The target was YncA, an L-amino acid N-acyltransferase from Streptacidiphilus. Its binding site spanned helices, strands and loops, and mixed aromatic and aliphatic side chains with charges of both signs.

Target sequence: MRQLTIREAVETDAAPLVRVRIDAWRTAYAGMIPPAYLDELDATAAPSRLAEYLRELPRGRHYLVAERDDRVVGFAIAGYERPSVESVRGERTGIGEVHALYVHPDAWFTGTGAALLDAATRRLAESGFHTLTLWVLERNEQARRFYERQGWQPDGATDELRFGGTVLTELRYARPVRQVTPLPRARSAAV

The binder was a nanobody, with this starting sequence: QVQLVESGGGLVQAGGSLRLSCAASGFTFTPYLMGWYRQAPGKQRELVAAITSGGLANYADFVKGRFTISRGNAKNTVYLQMNSLSVEDTAVYYCATVLYWDSPRGAFEYWGQGTQVTVSS

In silico complex, binder last:
């Protein structure tokens, strides 16, 4: 029986990660995102470009890989909350964000998504954020139910995504960090 | 460090034109997405236009064909040609970029300090 492993991405993960991204987005966003924009997004998915990105991740960015049976089956990306209208000029707000969470369709309903989300939230808690956020399409009821089962709730913020003449609504979900088990302090300070 | 530097703002009369420029630096590869946002006093920051490295452009509805976004990938530079300006276009215009497209949302991570555009009647 193979165990699920969650680890930091490395450059050699680029090709399997691109495969996961393409298959996950095509399945999840069919009928929501126009095909022309899905094709454009696929064109940006070259393994060499992702390898370059993984080599020089932005400060505070975590790129996590789920691996099962020696196959990459999912990924999560987390870091600082990306700018909102209130975060002008890149001001930090003490808010961490899960930027992406995707599982290959062949691995859906295996607990991989929950494991990735848990690992991403632990990395954000370790980085000192007090509140964690993520964005999910309003129409993606499956993803919304998943996040709600994981202790996330909509916080009332919304945003619009535009793909030419198509406008999609996103909902922000949040949870407080104190619901995340903190890492133990090193005991050397007590002794 | 990633730096974004806007230029080309200023005072212009209604019906006039301005060309904004932004240069991005501090990284080793072509950003997937570059774009322009604006923020008027007391308003939320809003998308004006964005363009992918492959040249696919999006415009906000209020642009109504008046603005054209373009980019020079070799220098990681993005431009906004603004024609037929009106008082409602008065705002601080921010350049923004996405280094890697990590979700269909593609949230902009890096922002310039902005350049003021003021349209007088």
């Amino acid at each position: 029986m193979r165990q699920l492993t969650i680890r930091e991405a490395v450059e050699t993960d680029a090709a399997p990660l691109v495969r996961v991204r393409i298959d996950a987005w095509r399945t999840a966003y069919a009928g929501m995102i126009p095909p022309a924009y899905l094709d454009e997004l696929d064109a940006t998915a070259a393994p060499s470009r992702l390898a370059e990105y993984l080599r020089e991740l932005p400060r505070g960015r975590h790129y996590l890989v789920a691996e099962r049976d020696d196959r990459v089956v999912g990924f999560a990306i987390a870091g600082y909350e990306r700018p909102s209208v209130e975060s002008v000029r890149g001001e930090r707000t003490g808010i961490g964000e899960v930027h992406a969470l995707y599982v290959h369709p062949d691995a859906w309903f295996t607990g991989t998504g929950a494991a990735l989300l848990d690992a991403a939230t632990r990395r954000l808690a370790e980085s000192g954020f007090h509140t964690l956020t993520l964005w999910v399409l309003e129409r993606n009821e499956q993803a919304r139910r998943f996040y709600e089962r994981q202790g996330w709730q909509p916080d009332g913020a919304t945003d619009e995504l535009r793909f030419g003449g198509t406008v999609l609504t996103e909902l922000r979900y949040a949870r407080p960090v104190r619901q995340v088990t903190p890492l133990p302090r090193a005991r050397s300070a007590a002794v | 460090q990633v730096q974004l530097v806007e230029s080309g703002g200023g005072l212009v009369q209604a019906g006039g034109s301005l060309r904004l420029s932004c240069a991005a630096s501090g990284f080793t590869f072509t950003p997937y997405l570059m774009g322009w946002y604006r923020q008027a006093p007391g308003k939320q920051r809003e998308l004006v236009a964005a363009i992918t490295s492959g040249g696919l452009a999006n415009y906000a509805d209020f642009v109504k064909g008046r603005f054209t976004i373009s980019r020079g990938n070799a220098k990681n530079t993005v431009y906004l040609q603004m024609n037929s300006l009106s008082v409602e276009d008065t705002a601080v215009y921010y350049c923004a970029t996405v280094l890697y497209w990590d979700s269909p949302r593609g949230a902009f991570e890096y922002w310039g300090q902005g350049t003021q555009v003021t349209v007088s009647s």

Residues are numbered sequentially along each chain, not by an antibody scheme. All structures and binding effects here were computed rather than measured, and may be mistaken. Each design made one substitution in the reference, meaning the best design up to that point.

## Design 1: Glu109Thr

We begin in the binder's CDR3, where Glu109 formed a salt bridge with target Arg61. Replacing it with threonine gave a poorer predicted binder. The variant could not be placed on the target with confidence, so we can only suspect that the missing negative charge was responsible.

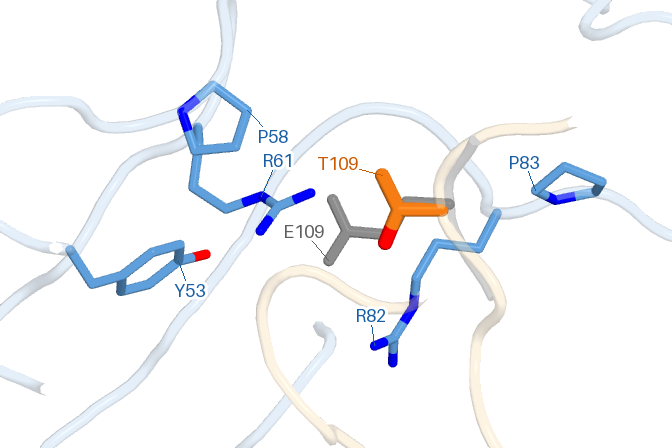
Glu109Thr laid onto the reference pose, with the old side chain gray, the new one orange, and target residues, including Arg61 and Arg82, blue. The close-ups each come from a single predicted structure, whose polar contacts are dashed; the text follows the consensus of the predictions, so the two can differ.

## Design 2: Gly106Ile

Gly106, also in CDR3, had no consistent contact with the target. With isoleucine there, the design was a better predicted binder and became the reference. Ile106 rested against target Leu161, and this hydrophobic contact probably outweighed the loss of one between binder Trp101 and target Trp25.

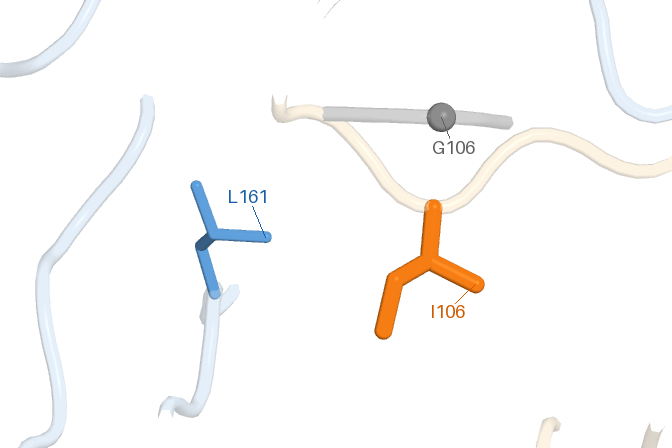
Gly106Ile beside target Leu161.

## Design 3: Trp101Arg

Arginine next replaced CDR3's Trp101, which lay against target Tyr37 and Leu41. The result was a far poorer predicted binder. No reliable pose emerged, leaving no contacts from which to explain the drop.

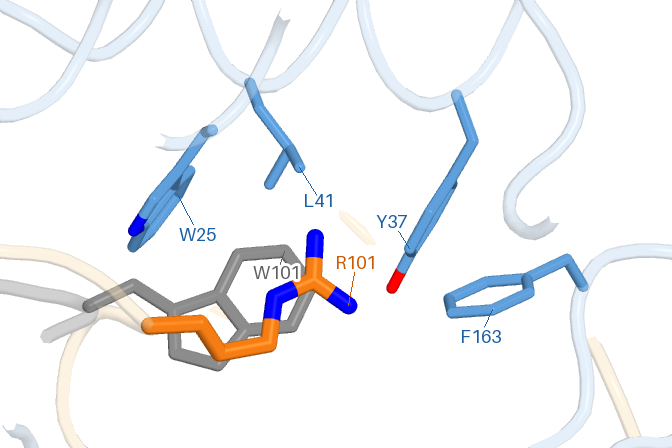
Trp101Arg laid onto the reference pose, near target Trp25, Tyr37, Leu41 and Phe163.

## Design 4: Arg105His

Arg105 in CDR3 contacted target Trp135 and made salt bridges with target Asp159 and Glu170. Histidine in its place made a much poorer predicted binder. It still touched Trp135 and Glu170 but formed neither bridge, presumably because it is shorter and mostly uncharged. Among other shifts, binder Tyr100 lost its hydrogen bond to target Arg21, while binder Ser103 gained one to the backbone of target His99.

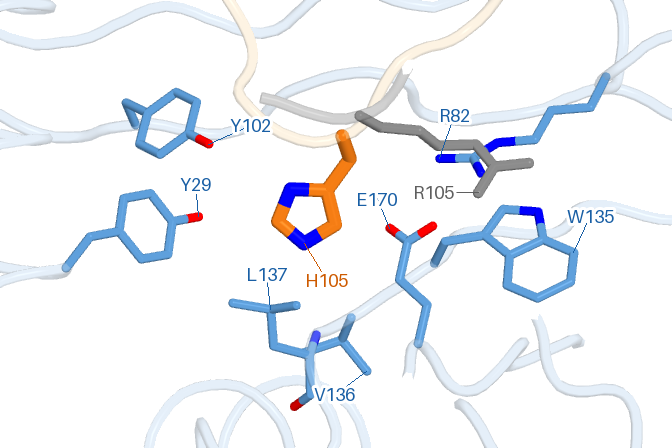
Arg105His among target residues including Trp135 and Glu170.

## Design 5: Arg105Ser

The same arginine, with its bridges to target Asp159 and Glu170, was then changed to serine. This design was a poorer predicted binder than the reference. Ser105 hydrogen-bonded to Glu170, but the bridges disappeared, as did one between binder Asp102 and target Arg82. Added packing elsewhere apparently could not make up for the lost charge pairs.

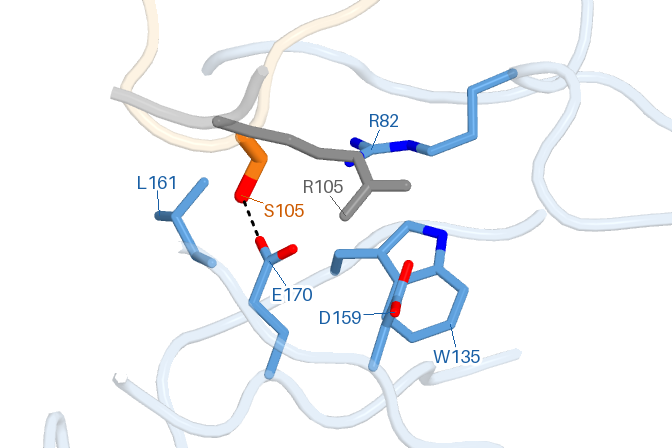
Arg105Ser with target Arg82, Trp135, Asp159, Leu161 and Glu170.

## Design 6: Glu109Asp

Binder Glu109, the salt-bridge partner of target Arg61, was shortened to aspartate. That yielded a better predicted binder, and Asp109 joined Ile106 in the reference. The bridge to Arg61 persisted, so the contacts did not explain the gain. Perhaps a shorter acid gives up less freedom in making the same pair.

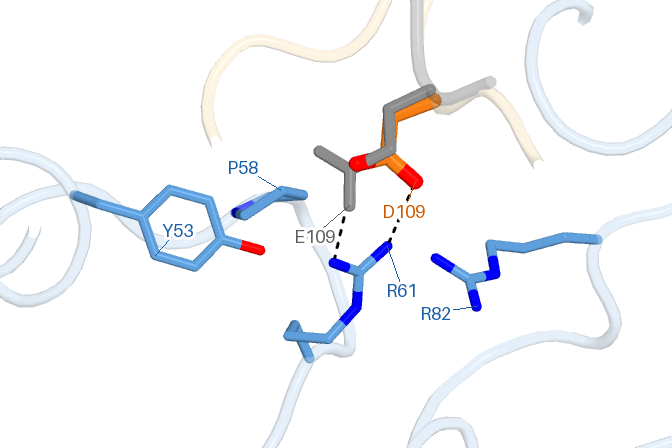
Glu109Asp with target Tyr53, Pro58, Arg61 and Arg82.

## Design 7: Pro104Ile

Pro104 in CDR3 nestled among target Trp25, Tyr29 and Ile33, its backbone hydrogen-bonded to target Tyr37. The isoleucine variant was a far poorer predicted binder. It kept the hydrophobic neighbours and also reached target Leu137 and Leu161, but the backbone bond vanished. So did the hydrogen bond from binder Thr52 to target Glu40 and the contact of binder Leu56 with target Tyr37. Proline's ring may have held a loop shape that mattered more than extra packing.

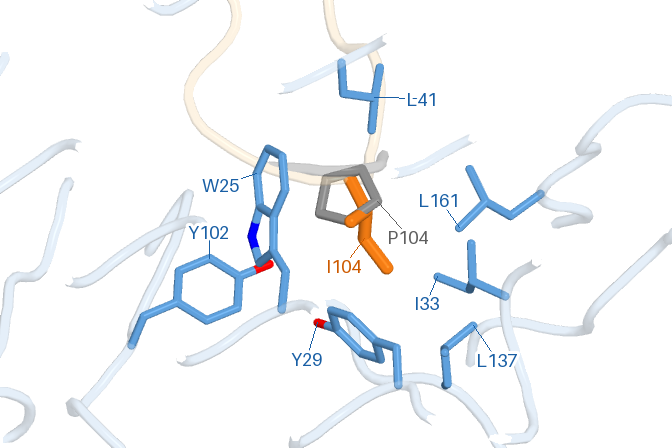
Pro104Ile among target residues including Trp25, Tyr29, Ile33, Leu137 and Leu161.

## Design 8: Thr52Arg

Over in CDR2, arginine replaced Thr52, which hydrogen-bonded to target Glu40. A poorer predicted binder resulted. Arg52 lay against target Glu40 and Phe163 without forming a salt bridge, and binder Asp61 came close to the like-charged target Glu160. The long side chain probably fitted less well than the compact hydroxyl, despite its complementary charge.

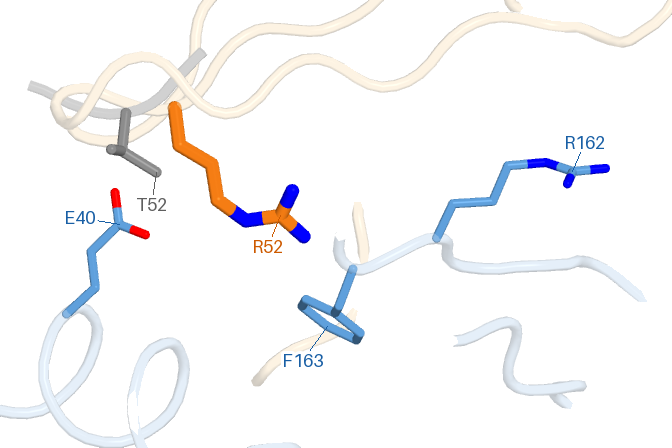
Thr52Arg with target Glu40, Arg162 and Phe163.

## Design 9: Tyr59Arg

Tyr59 in CDR2 only grazed target Arg162. With arginine substituted, the design was about as good a predicted binder as the reference, which kept its tyrosine. Arg59 made equally slight contact with Arg162, suggesting a position too peripheral for this exchange to matter.

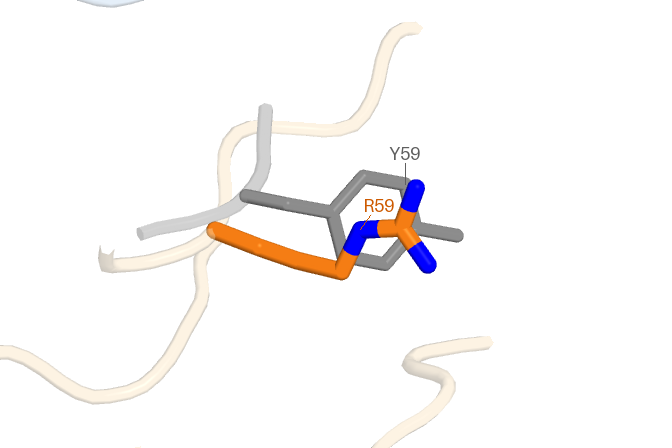
Tyr59Arg, with no target residue near enough to draw.

## Design 10: Gly54Ala

Alanine added a methyl group at Gly54, a CDR2 residue that brushed target Glu40. This made the nanobody a poorer predicted binder. Ala54 found no lasting partner, and binder Leu56 lost contact with target Tyr37. Glycine may have allowed a backbone turn that positioned its neighbours.

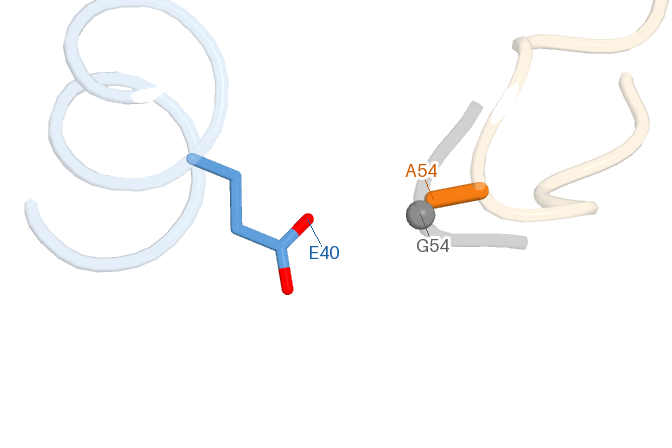
Gly54Ala near target Glu40.

## Design 11: Trp101Arg

Trp101Arg came up again, now in the reference carrying Asp109. Here the tryptophan touched target Tyr37 and Leu41, and its backbone hydrogen-bonded to target Arg21. The variant was a comparable predicted binder and was not adopted. Arg101 kept the Leu41 contact and hydrogen-bonded to target Tyr37, which may have offset losing the bond to Arg21. Why it fared so differently in design 3 was not evident from the contacts.

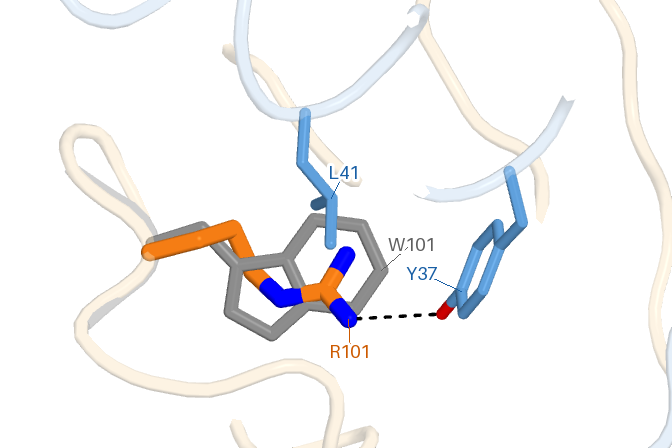
Trp101Arg with target Tyr37 and Leu41.

## Design 12: Arg105Ser

Serine was also tried again at binder Arg105, which still met target Trp135 and paired with target Asp159 and Glu170. Against this reference, it gave a far poorer predicted binder. Only a hydrogen bond to Glu170 remained at that position. Every substitution here thus pointed to a need for arginine's reach and positive charge.

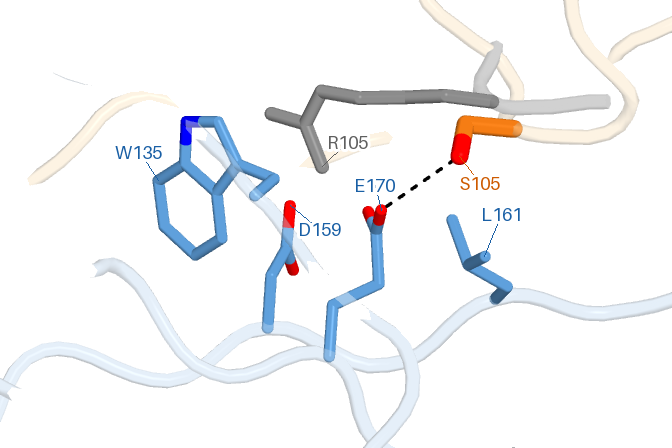
Arg105Ser with target Trp135, Asp159, Leu161 and Glu170.

## Design 13: Asn58Glu

Asn58 in CDR2, which leaned on target Arg162, became glutamate. The design was a poorer predicted binder. Glu58 made no salt bridge with that arginine and merely skimmed target Gly164. Binder Thr52 lost its hydrogen bond to target Glu40, and CDR1 lost contacts with target Leu41 and Arg49, so the substitution may have unsettled the wider interface.

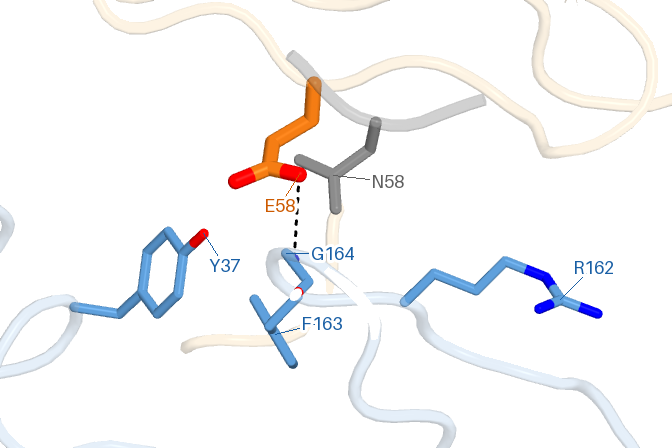
Asn58Glu with target Tyr37, Arg162, Phe163 and Gly164.

## Design 14: Tyr110Lys

Lysine replaced Tyr110, a CDR3 residue in marginal contact with target Pro58 and Val88. Neither a clearly better nor a clearly poorer predicted binder came of it, and the reference stood. Lys110 had no regular contact with the target, while some packing shifted elsewhere. The tyrosine had probably contributed little.

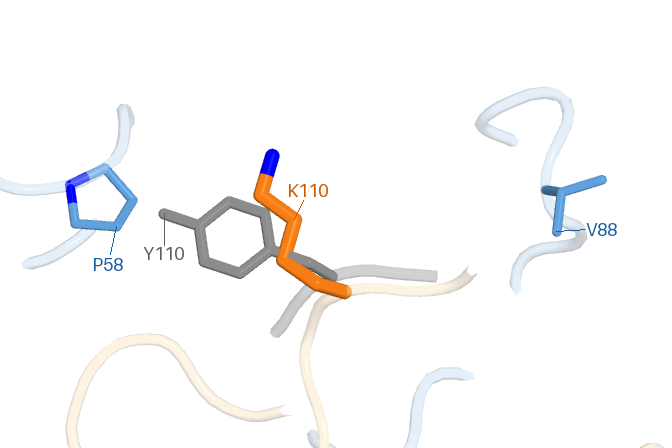
Tyr110Lys near target Pro58 and Val88.

## Design 15: Asp109Trp

Binder Asp109, paired with target Arg61, was exchanged for tryptophan. This was a much poorer predicted binder. The ring pressed against target Pro58, Arg61 and His99, but the salt bridge was gone. Taken with the threonine result, this suggested that negative charge counted for more here than contact area.

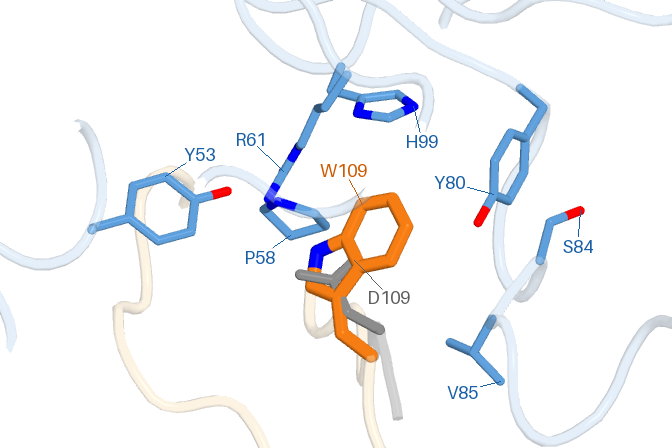
Asp109Trp among target residues including Pro58, Arg61 and His99.

## Design 16: Tyr32Pro

In CDR1, Tyr32 sat against target Leu41 and Thr44. Substituting proline produced a better predicted binder, which became the reference. Pro32 retained only the Thr44 contact, while binder Phe29 newly reached target Ser48. Proline may have stiffened the loop in a shape that seated Phe29 more fully.

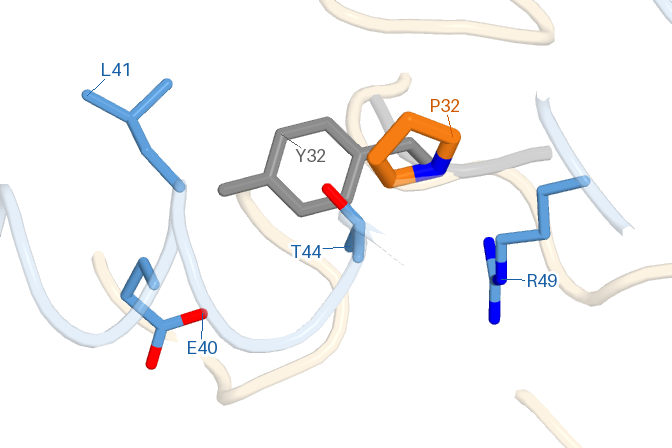
Tyr32Pro with target Glu40, Leu41, Thr44 and Arg49.

## Design 17: Thr30Ser

Nearby in CDR1, Thr30 hydrogen-bonded through its backbone to target Arg49. The serine version was an essentially equivalent predicted binder, so threonine stayed. Ser30 made the same bond, which presumably had no need of threonine's methyl group.

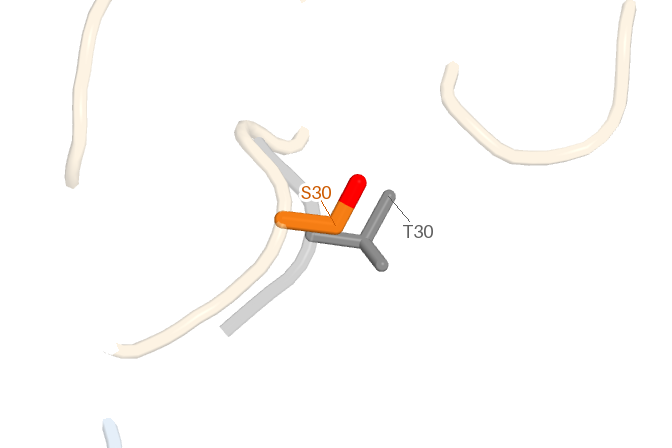
Thr30Ser, with no target residue within drawing range.

## Design 18: Ala107Glu

Glutamate replaced Ala107, a CDR3 residue resting on target Arg82. The substitution left a poorer predicted binder. Glu107 did form a salt bridge with Arg82, but it also approached target Glu97, and binder Leu56 and Asn58 both lost contact with target Phe163. Repulsion between the acids, together with the lost packing, probably cost more than the bridge returned.

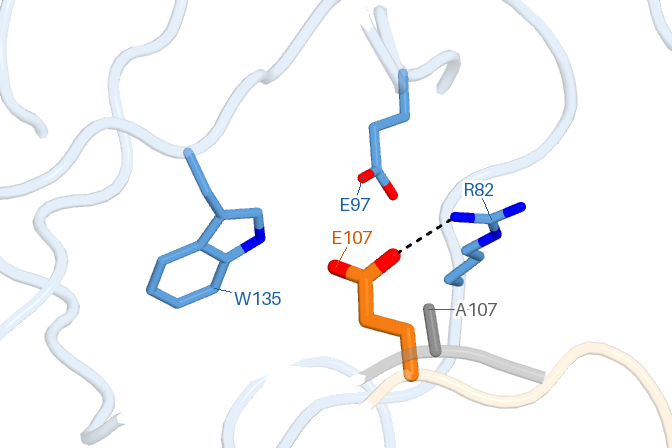
Ala107Glu with target Arg82, Glu97 and Trp135.

## What the predictions favored

The best design combined Tyr32Pro, Gly106Ile and Glu109Asp. It was a far better predicted binder than the start, with a confidently modelled interface.

Its sequence was: QVQLVESGGGLVQAGGSLRLSCAASGFTFTPPLMGWYRQAPGKQRELVAAITSGGLANYADFVKGRFTISRGNAKNTVYLQMNSLSVEDTAVYYCATVLYWDSPRIAFDYWGQGTQVTVSS

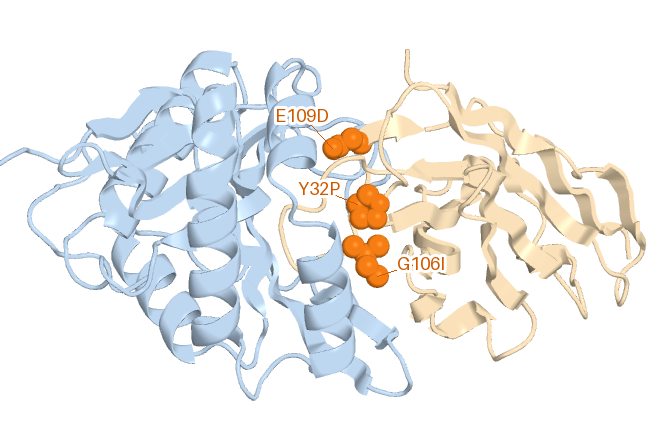
The whole final complex, with the target pale blue, the binder pale orange, and the side chains changed by Tyr32Pro, Gly106Ile and Glu109Asp as orange spheres.

CDR3 carried much of this interface. The predictions favored arginine at binder position 105, facing target Asp159 and Glu170, and an acid at 109, preferably aspartate, which in the final model paired with both target Arg61 and Arg82. They also favored proline at 104, against target Trp25, Tyr29 and Ile33, and a hydrophobic isoleucine at 106, beside target Leu161 and Phe163. Binder Tyr100 and Asp102 engaged target Arg21 and Arg82 respectively, but were never varied. Tryptophan was the safer choice at binder position 101, although the evidence on arginine was mixed.

In CDR1, the predictions preferred proline at 32, with Phe29 lying along a target helix. In CDR2 they favored compact residues: Thr52 and Gly54 by target Glu40, and Asn58 by target Arg162. Binder positions 30, 59 and 110 each tolerated the one substitution tried.

The changes to avoid, according to these predictions, were removing the charge at binder position 105 or 109, trading Pro104 or Asp109 for more hydrophobic bulk, and putting long charged side chains at 52, 58 or 107, even with an opposite charge close by on the target.